# Engineering a nanobody against a bacterial YdeI/OmpD-like protein

The target was a bacteriocin resistance YdeI/OmpD-like protein from bacteria.

Target sequence: METNTSIPEDLQKLFDQKETAYKNFQSFSASSKRIILEWILKAKKTETREKRIVHTVELAERNIKANH

Starting nanobody, numbered sequentially along the chain: EVQLLESGGGEVQPGGSLRLSCAASGFTISTYYMSWYRQAPGKQREWVSTISVGGYAIYAESVKGRFTISRDNAKNTLYLQMSSLRAEDTAVYYCATYSPSSTSFDADDADYWGQGTLVTVKP

Predicted structure:
């Protein structure tokens, strides 16, 4: 039903503003997407989480996988 | 040698505005994440804002809507426009950056820090 690798709301909000990044991210393999999403989830501080989200979207605009 | 030099601090009344500058030398700010932090007397340093390589800006909840981070790549300078200032904004403000190889964005991972510029908002 629900998956542990779904895009969290804060990341989705930024993807909503950056459609090219969203398209590229969605074309990454399931395992690549899971690696990135788990990296975002592991952030202990809100500041770190927000920075990881921005980095993910910024690299995805260029079709590059964050944390790889 | 990498250096960050903050300026623009001063004394201001509540509701006032200030623009802080951070002049960078020894590297090109356009290829780095740049951040502002602040530290009030007797308190821990706290994150204020970050601007990414692509220009995406993020803010601590306490300053959203009042502060704007920006940069001028031609001048190699980072800015923080502060408006609607409150007494709780009184602090020494620091700019900071991360190495391009850093994959962690915790406050303790910033590689370079400026000396700080004092902002005092009168009670």
């Amino acid at each position: 039903m629900e998956t542990n690798t779904s895009i969290p709301e804060d990341l989705q909000k930024l993807f909503d503003q950056k459609e090219t990044a969203y398209k590229n991210f969605q074309s990454f393999s399931a395992s690549s997407k899971r690696i990135i999403l788990e990296w975002i989830l592991k952030a202990k501080k809100t500041e770190t989480r927000e920075k990881r989200i921005v980095h993910t979207v910024e690299l995805a605009e260029r079709n590059i996988k964050a944390n790889h | 040698e990498v250096q960050l030099l903050e300026s623009g601090g001063g004394e201001v009344q509540p509701g006032g505005s200030l623009r802080l500058s951070c002049a960078a030398s020894g590297f090109t700010i356009s290829t780095y994440y740049m951040s502002w932090y602040r530290q009030a007397p007797g308190k821990q340093r706290e994150w204020v804002s970050t601007i990414s390589v692509g220009g995406y800006a993020i803010y601590a909840e306490s300053v959203k809507g009042r502060f704007t981070i920006s940069r001028d790549n031609a001048k190699n300078t980072l800015y923080l426009q502060m408006s609607s200032l409150r007494a709780e904004d009184t602090a020494v403000y620091y700019c900071a950056t991360y190495s391009p190889s850093s994959t962690s964005f915790d406050a303790d991972d910033a590689d370079y820090w400026g000396q700080g510029t004092l902002v005092t908002v009168k009670p």

All structures and binding outcomes described here were predicted by computation, and none was measured in an experiment.

## Variant 1: positions 58 and 107

The binder received two replacements, I to L at position 58 in CDR2 and A to E at position 107 in CDR3. I58 had rested against target E50 and K51, while A107 had only grazed target K45 and E47.

Predicted affinity rose, and this variant became the baseline. L58 kept the old contacts and also reached target V54, whereas E107 merely brushed target K45. Leucine's different branching may have suited the hydrophobic valine, although neither replacement was tested alone.

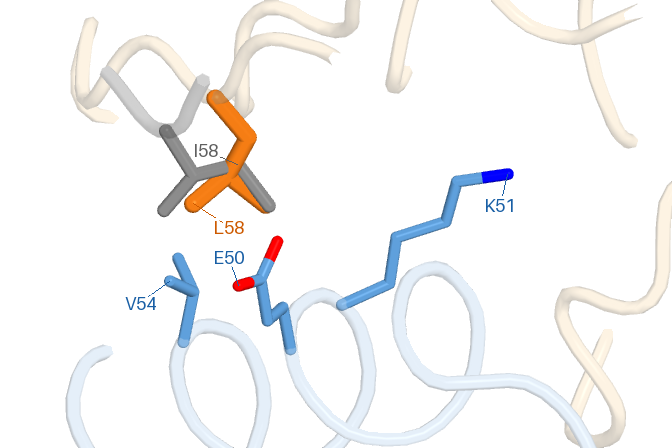
I to L at position 58, with the old side chain in gray, the new one in orange, and target E50, K51 and V54 in blue. In every panel, a dashed line is a polar contact in that particular model; the discussion ignores those that don't recur across predictions.

## Variant 2: positions 105 and 106

In CDR3, F to Q at position 105 was paired with D to H at position 106. F105 had lain against target W39, K51 and H55, its backbone hydrogen-bonded to K51. D106 had hydrogen-bonded to target T48.

The pair lowered predicted affinity and was dropped. Q105 only grazed target R52, and H106 found no steady partner. Losing the ring's broad nonpolar surface, the T48 bond or both probably accounted for the fall.

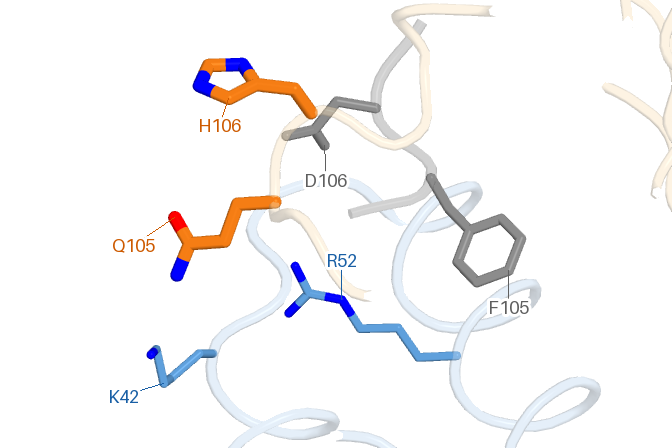
F to Q at position 105 and D to H at position 106 near target K42 and R52, with the old binder overlaid on the new pose.

## Variant 3: positions 105 and 107

This variant combined F to L at position 105 with E to R at position 107. F105 had contacted target W39, K51 and H55, and E107 had lightly touched target K45.

Predicted affinity fell, so the baseline stood. L105 kept the backbone bond to target K51 but packed only against H55, and R107 made no lasting contact. Elsewhere, binder K64 gained a salt bridge with target E50, while binder Y37 and T50 lost contacts with target K51. Leucine probably covered less surface than the ring, and arginine may have been unwelcome near the target's lysines.

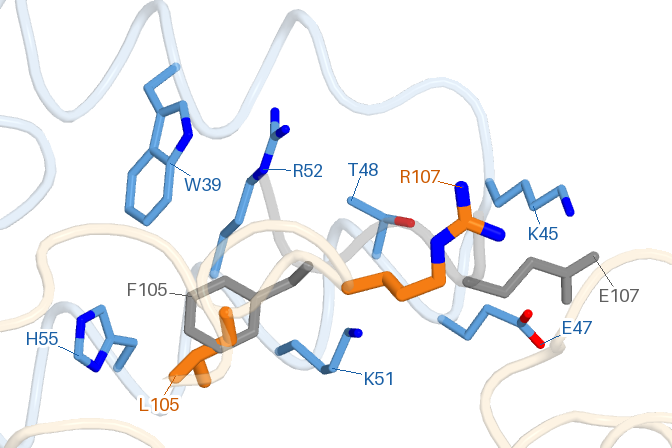
F to L at position 105 and E to R at position 107, with target residues including W39, K45, K51 and H55.

## Variant 4: position 104

The next replacement was S to T at position 104 in CDR3, where the serine's backbone had hydrogen-bonded to target R52.

Predicted affinity was essentially unchanged, and serine was retained. The T104 backbone bonded to both W39 and R52 of the target, and binder D108 gained a salt bridge with target K45. Hydrogen bonds lost by binder F105 and D106 may have offset these gains.

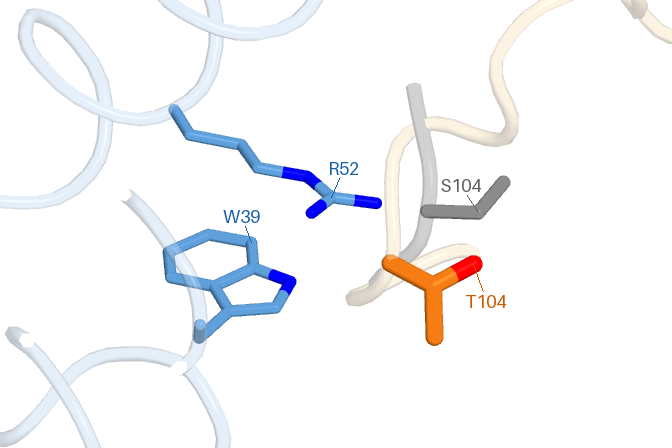
S to T at position 104, beside target W39 and R52.

## Variant 5: positions 32 and 100

Y to S at position 32 in CDR1 accompanied P to A at position 100 in CDR3. Neither original residue had touched the target consistently.

Predicted affinity rose, and both replacements entered the baseline. The new residues made no steady contact either, but CDR3 engaged differently. Binder E107 now met target A43 and hydrogen-bonded to the backbone of K44. The backbone bond of binder F105 moved from target K51 to R52, while binder T103 and D106 lost hydrogen bonds. Removing the rigid proline may have let the loop settle, though position 32 could also have contributed.

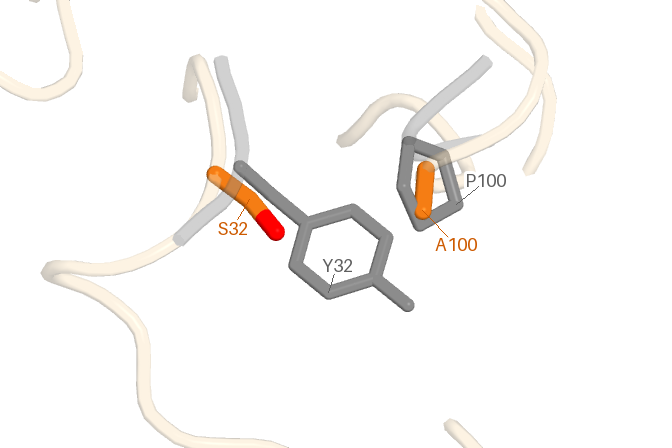
Y to S at position 32 and P to A at position 100, with no target residue close enough to draw.

## Variant 6: position 107

The sole replacement was E to Y at position 107. The glutamate had nestled against target A43, K44 and T48, hydrogen-bonding to T48 and to the backbone of K44 and K45.

Predicted affinity fell sharply, and glutamate stayed. Y107 lay against target E47 instead, and binder F105 lost its backbone bond to target R52. A compact carboxylate can accept several hydrogen bonds from a loop, an arrangement that the bulky phenol probably could not reproduce.

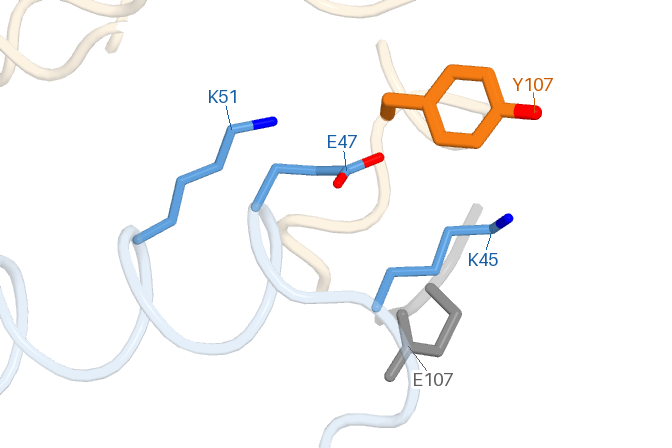
E to Y at position 107 near target K45, E47 and K51, with the old binder overlaid on the new pose.

## Variant 7: positions 58 and 105

Here L to W at position 58 was combined with F to N at position 105. L58 had touched target E50, K51 and V54. F105 had leaned on target K51 and H55, with a backbone bond to R52.

A large fall in predicted affinity ruled the pair out. W58 kept leucine's partners, but N105 only skimmed target W39, and binder T50 and Y98 lost contacts with target K51. Crowding by tryptophan and loss of the phenyl ring were both plausible causes.

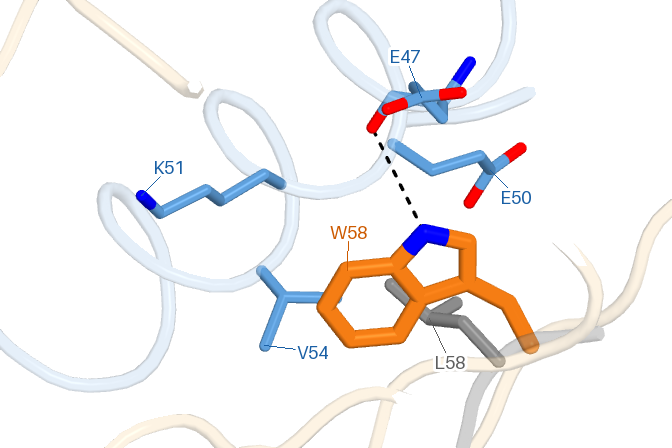
L to W at position 58, beside target E47, E50, K51 and V54.

## Variant 8: position 103

T to G at position 103 removed a CDR3 side chain from a residue that had only brushed target W39 and H55.

Predicted affinity held about level, and the baseline was kept. G103 made similarly faint contacts, now including target N67. The threonine side chain apparently contributed little in this baseline.

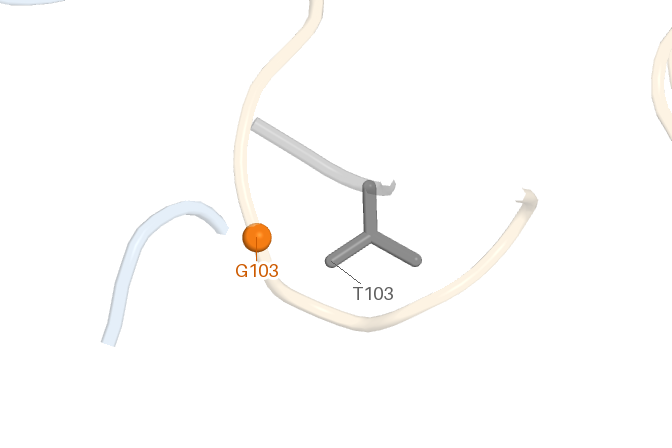
T to G at position 103, with the old binder overlaid on the new pose and no target residue near enough to draw.

## Variant 9: position 58

This variant carried only L to Y at position 58, where leucine had sat against target E50, K51 and V54.

Predicted affinity fell steeply, so leucine remained. Y58 touched the same residues, and binder Y37 gained contacts with target E47, but binder T50 no longer rested on target K51. The contacts alone did not explain so large a fall, though a rigid ring may have fitted poorly against this helix.

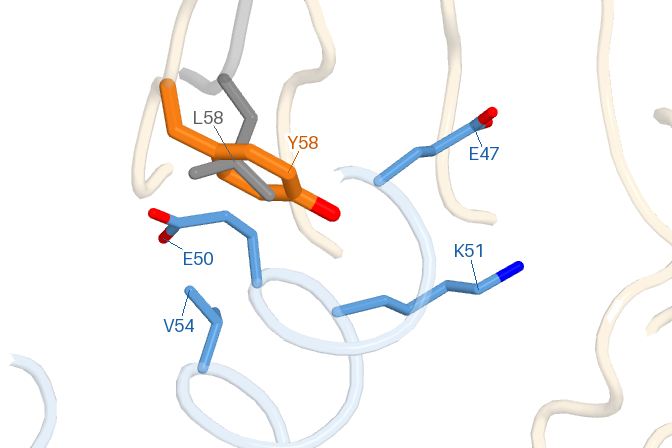
L to Y at position 58, facing target E47, E50, K51 and V54.

## Variant 10: position 102

The replacement S to G at position 102 altered a CDR3 residue with no steady target contact.

There was little change in predicted affinity, and serine stayed. G102 also lacked a stable partner, while binder E107 exchanged packing against target A43 for K45. The serine hydroxyl seemed dispensable.

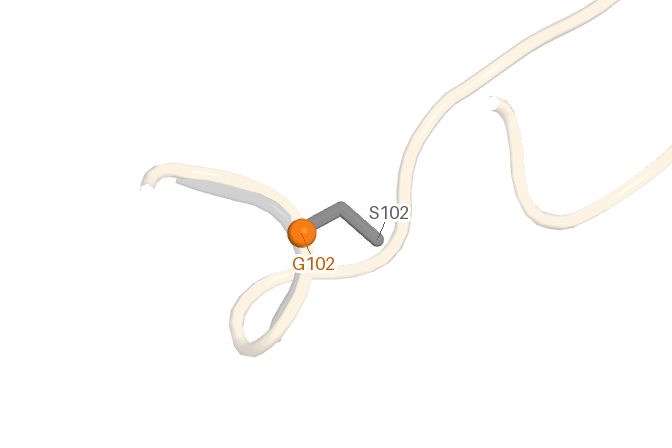
S to G at position 102, with no target residue within drawing distance.

## Variant 11: positions 105 and 107

F to D at position 105 came with E to Q at position 107. F105 had engaged target K51, R52 and H55, and E107 had held target T48 and the loop from A43 to K45.

Predicted affinity fell greatly, and the variant was discarded. The binder could not be placed reliably, so its new contacts were unknown. Trading a nonpolar ring for a charge while neutralizing the glutamate may have weakened both attachment points.

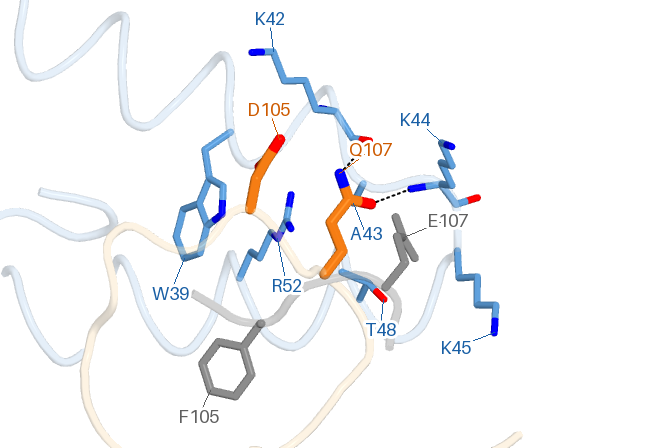
F to D at position 105 and E to Q at position 107, with target residues including W39, K44, K45, T48 and R52.

## Variant 12: position 105

F to Y at position 105 added a hydroxyl to the ring that had rested on target K51 and H55. The residue's backbone had bonded to target R52.

The result was a steep fall in predicted affinity, and phenylalanine was kept. Y105 retained the packing and hydrogen-bonded to target H55, but its backbone bond switched to K51. Binder E107 lost its hold on target A43 and K44. Accommodating the hydroxyl probably shifted CDR3, at a cost greater than the new bond repaid.

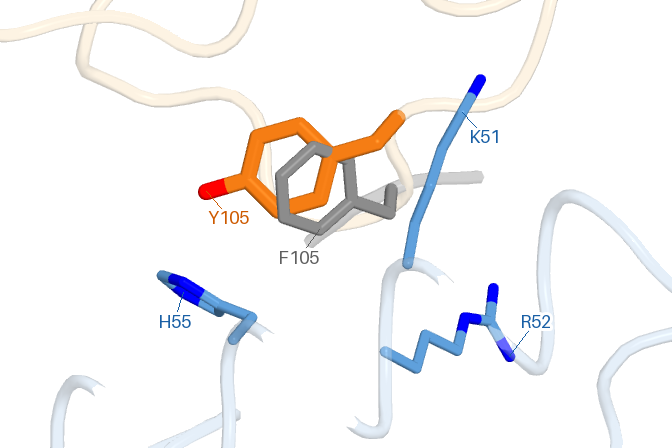
F to Y at position 105, beside target K51, R52 and H55.

## Variant 13: positions 33 and 58

The replacements were Y to N at position 33 in CDR1 and L to H at position 58. Y33 had covered target V54 and H55 and bonded to the H55 backbone. L58 had contacted target E50, K51 and V54.

Predicted affinity fell far below the baseline, which was retained. No dependable binding arrangement emerged. Both replacements put more polar groups where the binder had covered target V54, a possible cause, but their effects could not be separated.

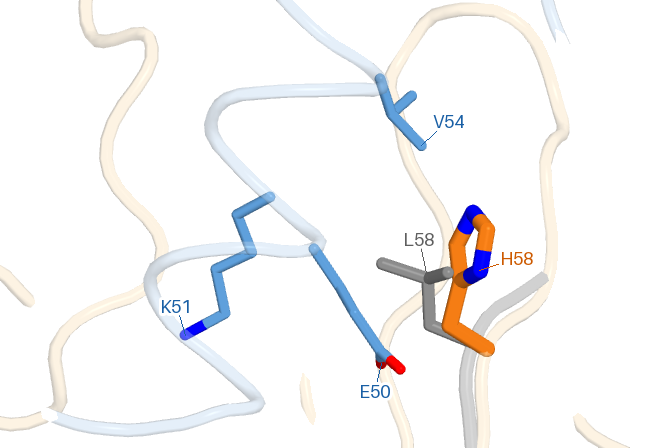
L to H at position 58 near target E50, K51 and V54, with the variant overlaid on the earlier design's pose.

## Variant 14: positions 50 and 106

T to Q at position 50 in CDR2 was joined by D to A at position 106. T50 had pressed against target K51, and D106 had grazed target T48 and R52.

Together they lowered predicted affinity sharply, and neither was adopted. Q50 still met target K51 and A106 brushed R52, but binder Y33 lost its bond to the target H55 backbone. The longer glutamine may have disturbed its neighbors, or the aspartate's charge may have been useful near target R52.

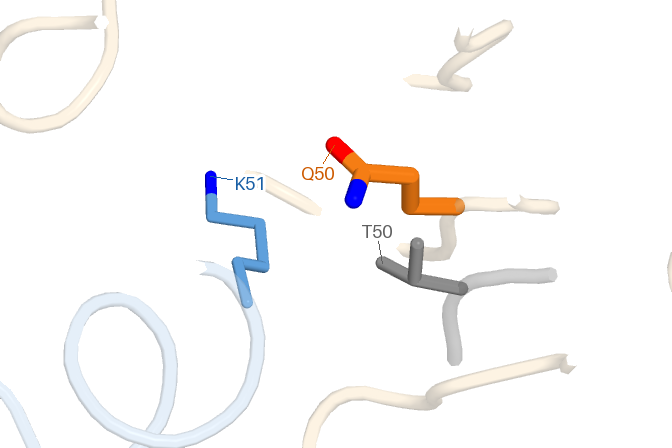
T to Q at position 50, beside target K51.

## Variant 15: position 98

The single replacement was Y to L at position 98 in CDR3. The tyrosine had both packed against and hydrogen-bonded to target K51.

Predicted affinity rose, making this the new baseline. L98 had no steady target contact, but the backbone of binder S102 now bonded to target H55, and binder T103 settled against target L59 and A66. The smaller side chain plausibly let CDR3 reach this nonpolar patch, outweighing the lost lysine contact.

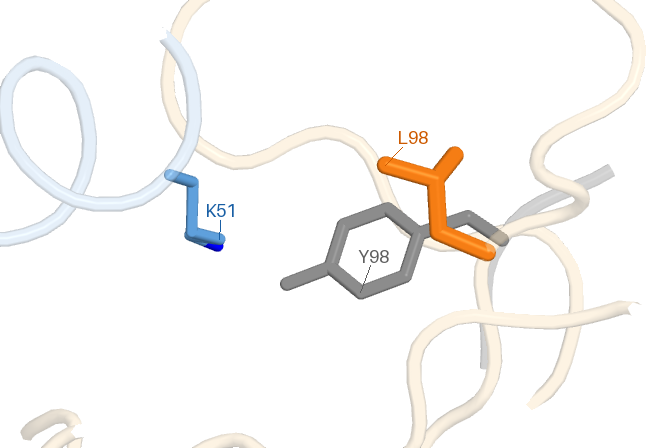
Y to L at position 98, near target K51.

## Variant 16: position 50

T to W at position 50 enlarged a side chain that had rested against target K51.

Predicted affinity fell, and threonine was retained. W50 reached target K51 and V54, and binder D106 gained a salt bridge with target R52. However, binder S102 lost its bond to target H55, and T103 left target L59 and A66. The indole's bulk may have kept CDR3 from seating fully.

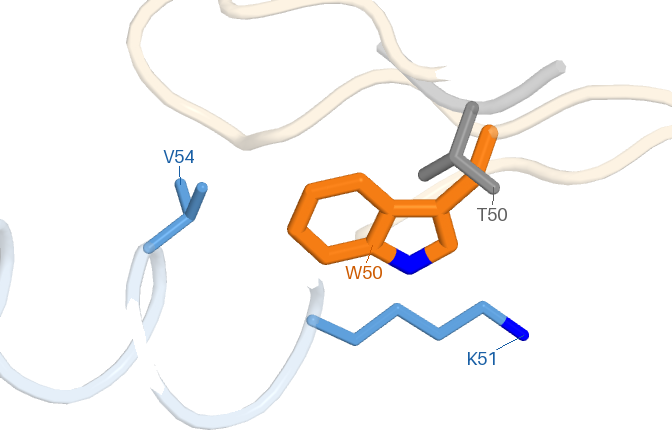
T to W at position 50, beside target K51 and V54.

## Variant 17: positions 104 and 105

S to H at position 104 was paired with F to Q at position 105. S104 had hydrogen-bonded to target W39 and N67, while F105 had fitted among target W39, K51, R52 and H55.

Predicted affinity fell heavily, leaving the baseline in place. H104 only skimmed target H55 and N67, and Q105 packed against W39 alone. Binder E107 lost its bond to the target K44 backbone, and D108 its salt bridge with target K45. Either replacement could have unsettled the loop.

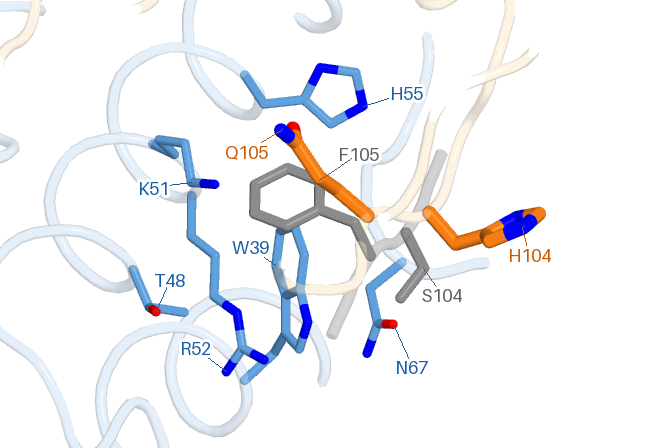
S to H at position 104 and F to Q at position 105, with target residues including W39, R52, H55 and N67.

## The final design

Variant 15 was the best overall, with predicted affinity far above that of the starting nanobody and a confidently modelled interface. It carried Y to S at position 32, I to L at position 58, Y to L at position 98, P to A at position 100 and A to E at position 107.

Final sequence: EVQLLESGGGEVQPGGSLRLSCAASGFTISTSYMSWYRQAPGKQREWVSTISVGGYALYAESVKGRFTISRDNAKNTLYLQMSSLRAEDTAVYYCATLSASSTSFDEDDADYWGQGTLVTVKP

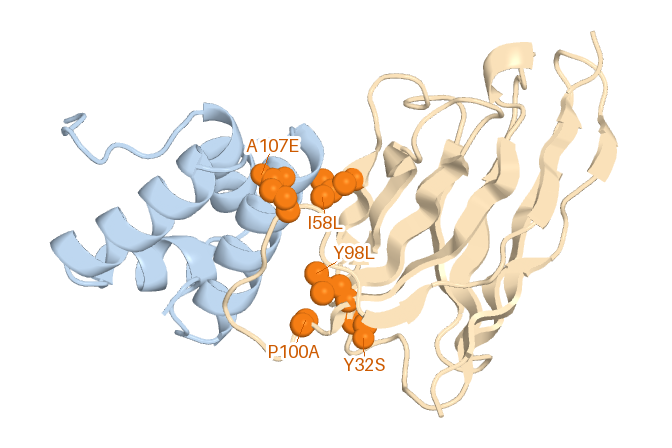
The final complex, with the target in pale blue, the binder in pale orange and the side chains that differ from the start as orange spheres.

## What the predictions favored

In the binder's CDR3, the predictions favored phenylalanine at position 105, against target W39, K51, R52 and H55. Every variant that replaced it lost predicted affinity, although only tyrosine was tested alone. They also favored glutamate at position 107, hydrogen-bonded to target T48 and the backbone of K44 and K45. Binder T103 and S104 extended the interface toward target N67, and binder D108 paired with target K45.

Along the target helix from E50 to E58, the preferred binder had an aliphatic leucine at position 58 and a small threonine at position 50. It kept Y33 against target H55, while S52 and G54, which were never varied, bonded to target E58. Smaller residues at position 98, and at positions 32 and 100 together, were favored without touching the target steadily, probably through their influence on loop shape.

The predictions argued against rings at binder position 58, larger side chains at position 50, and giving up F105 or E107. An added contact, such as the hydrogen bond from Y105 or the packing of W50, did not raise predicted affinity when CDR3 lost its hold elsewhere.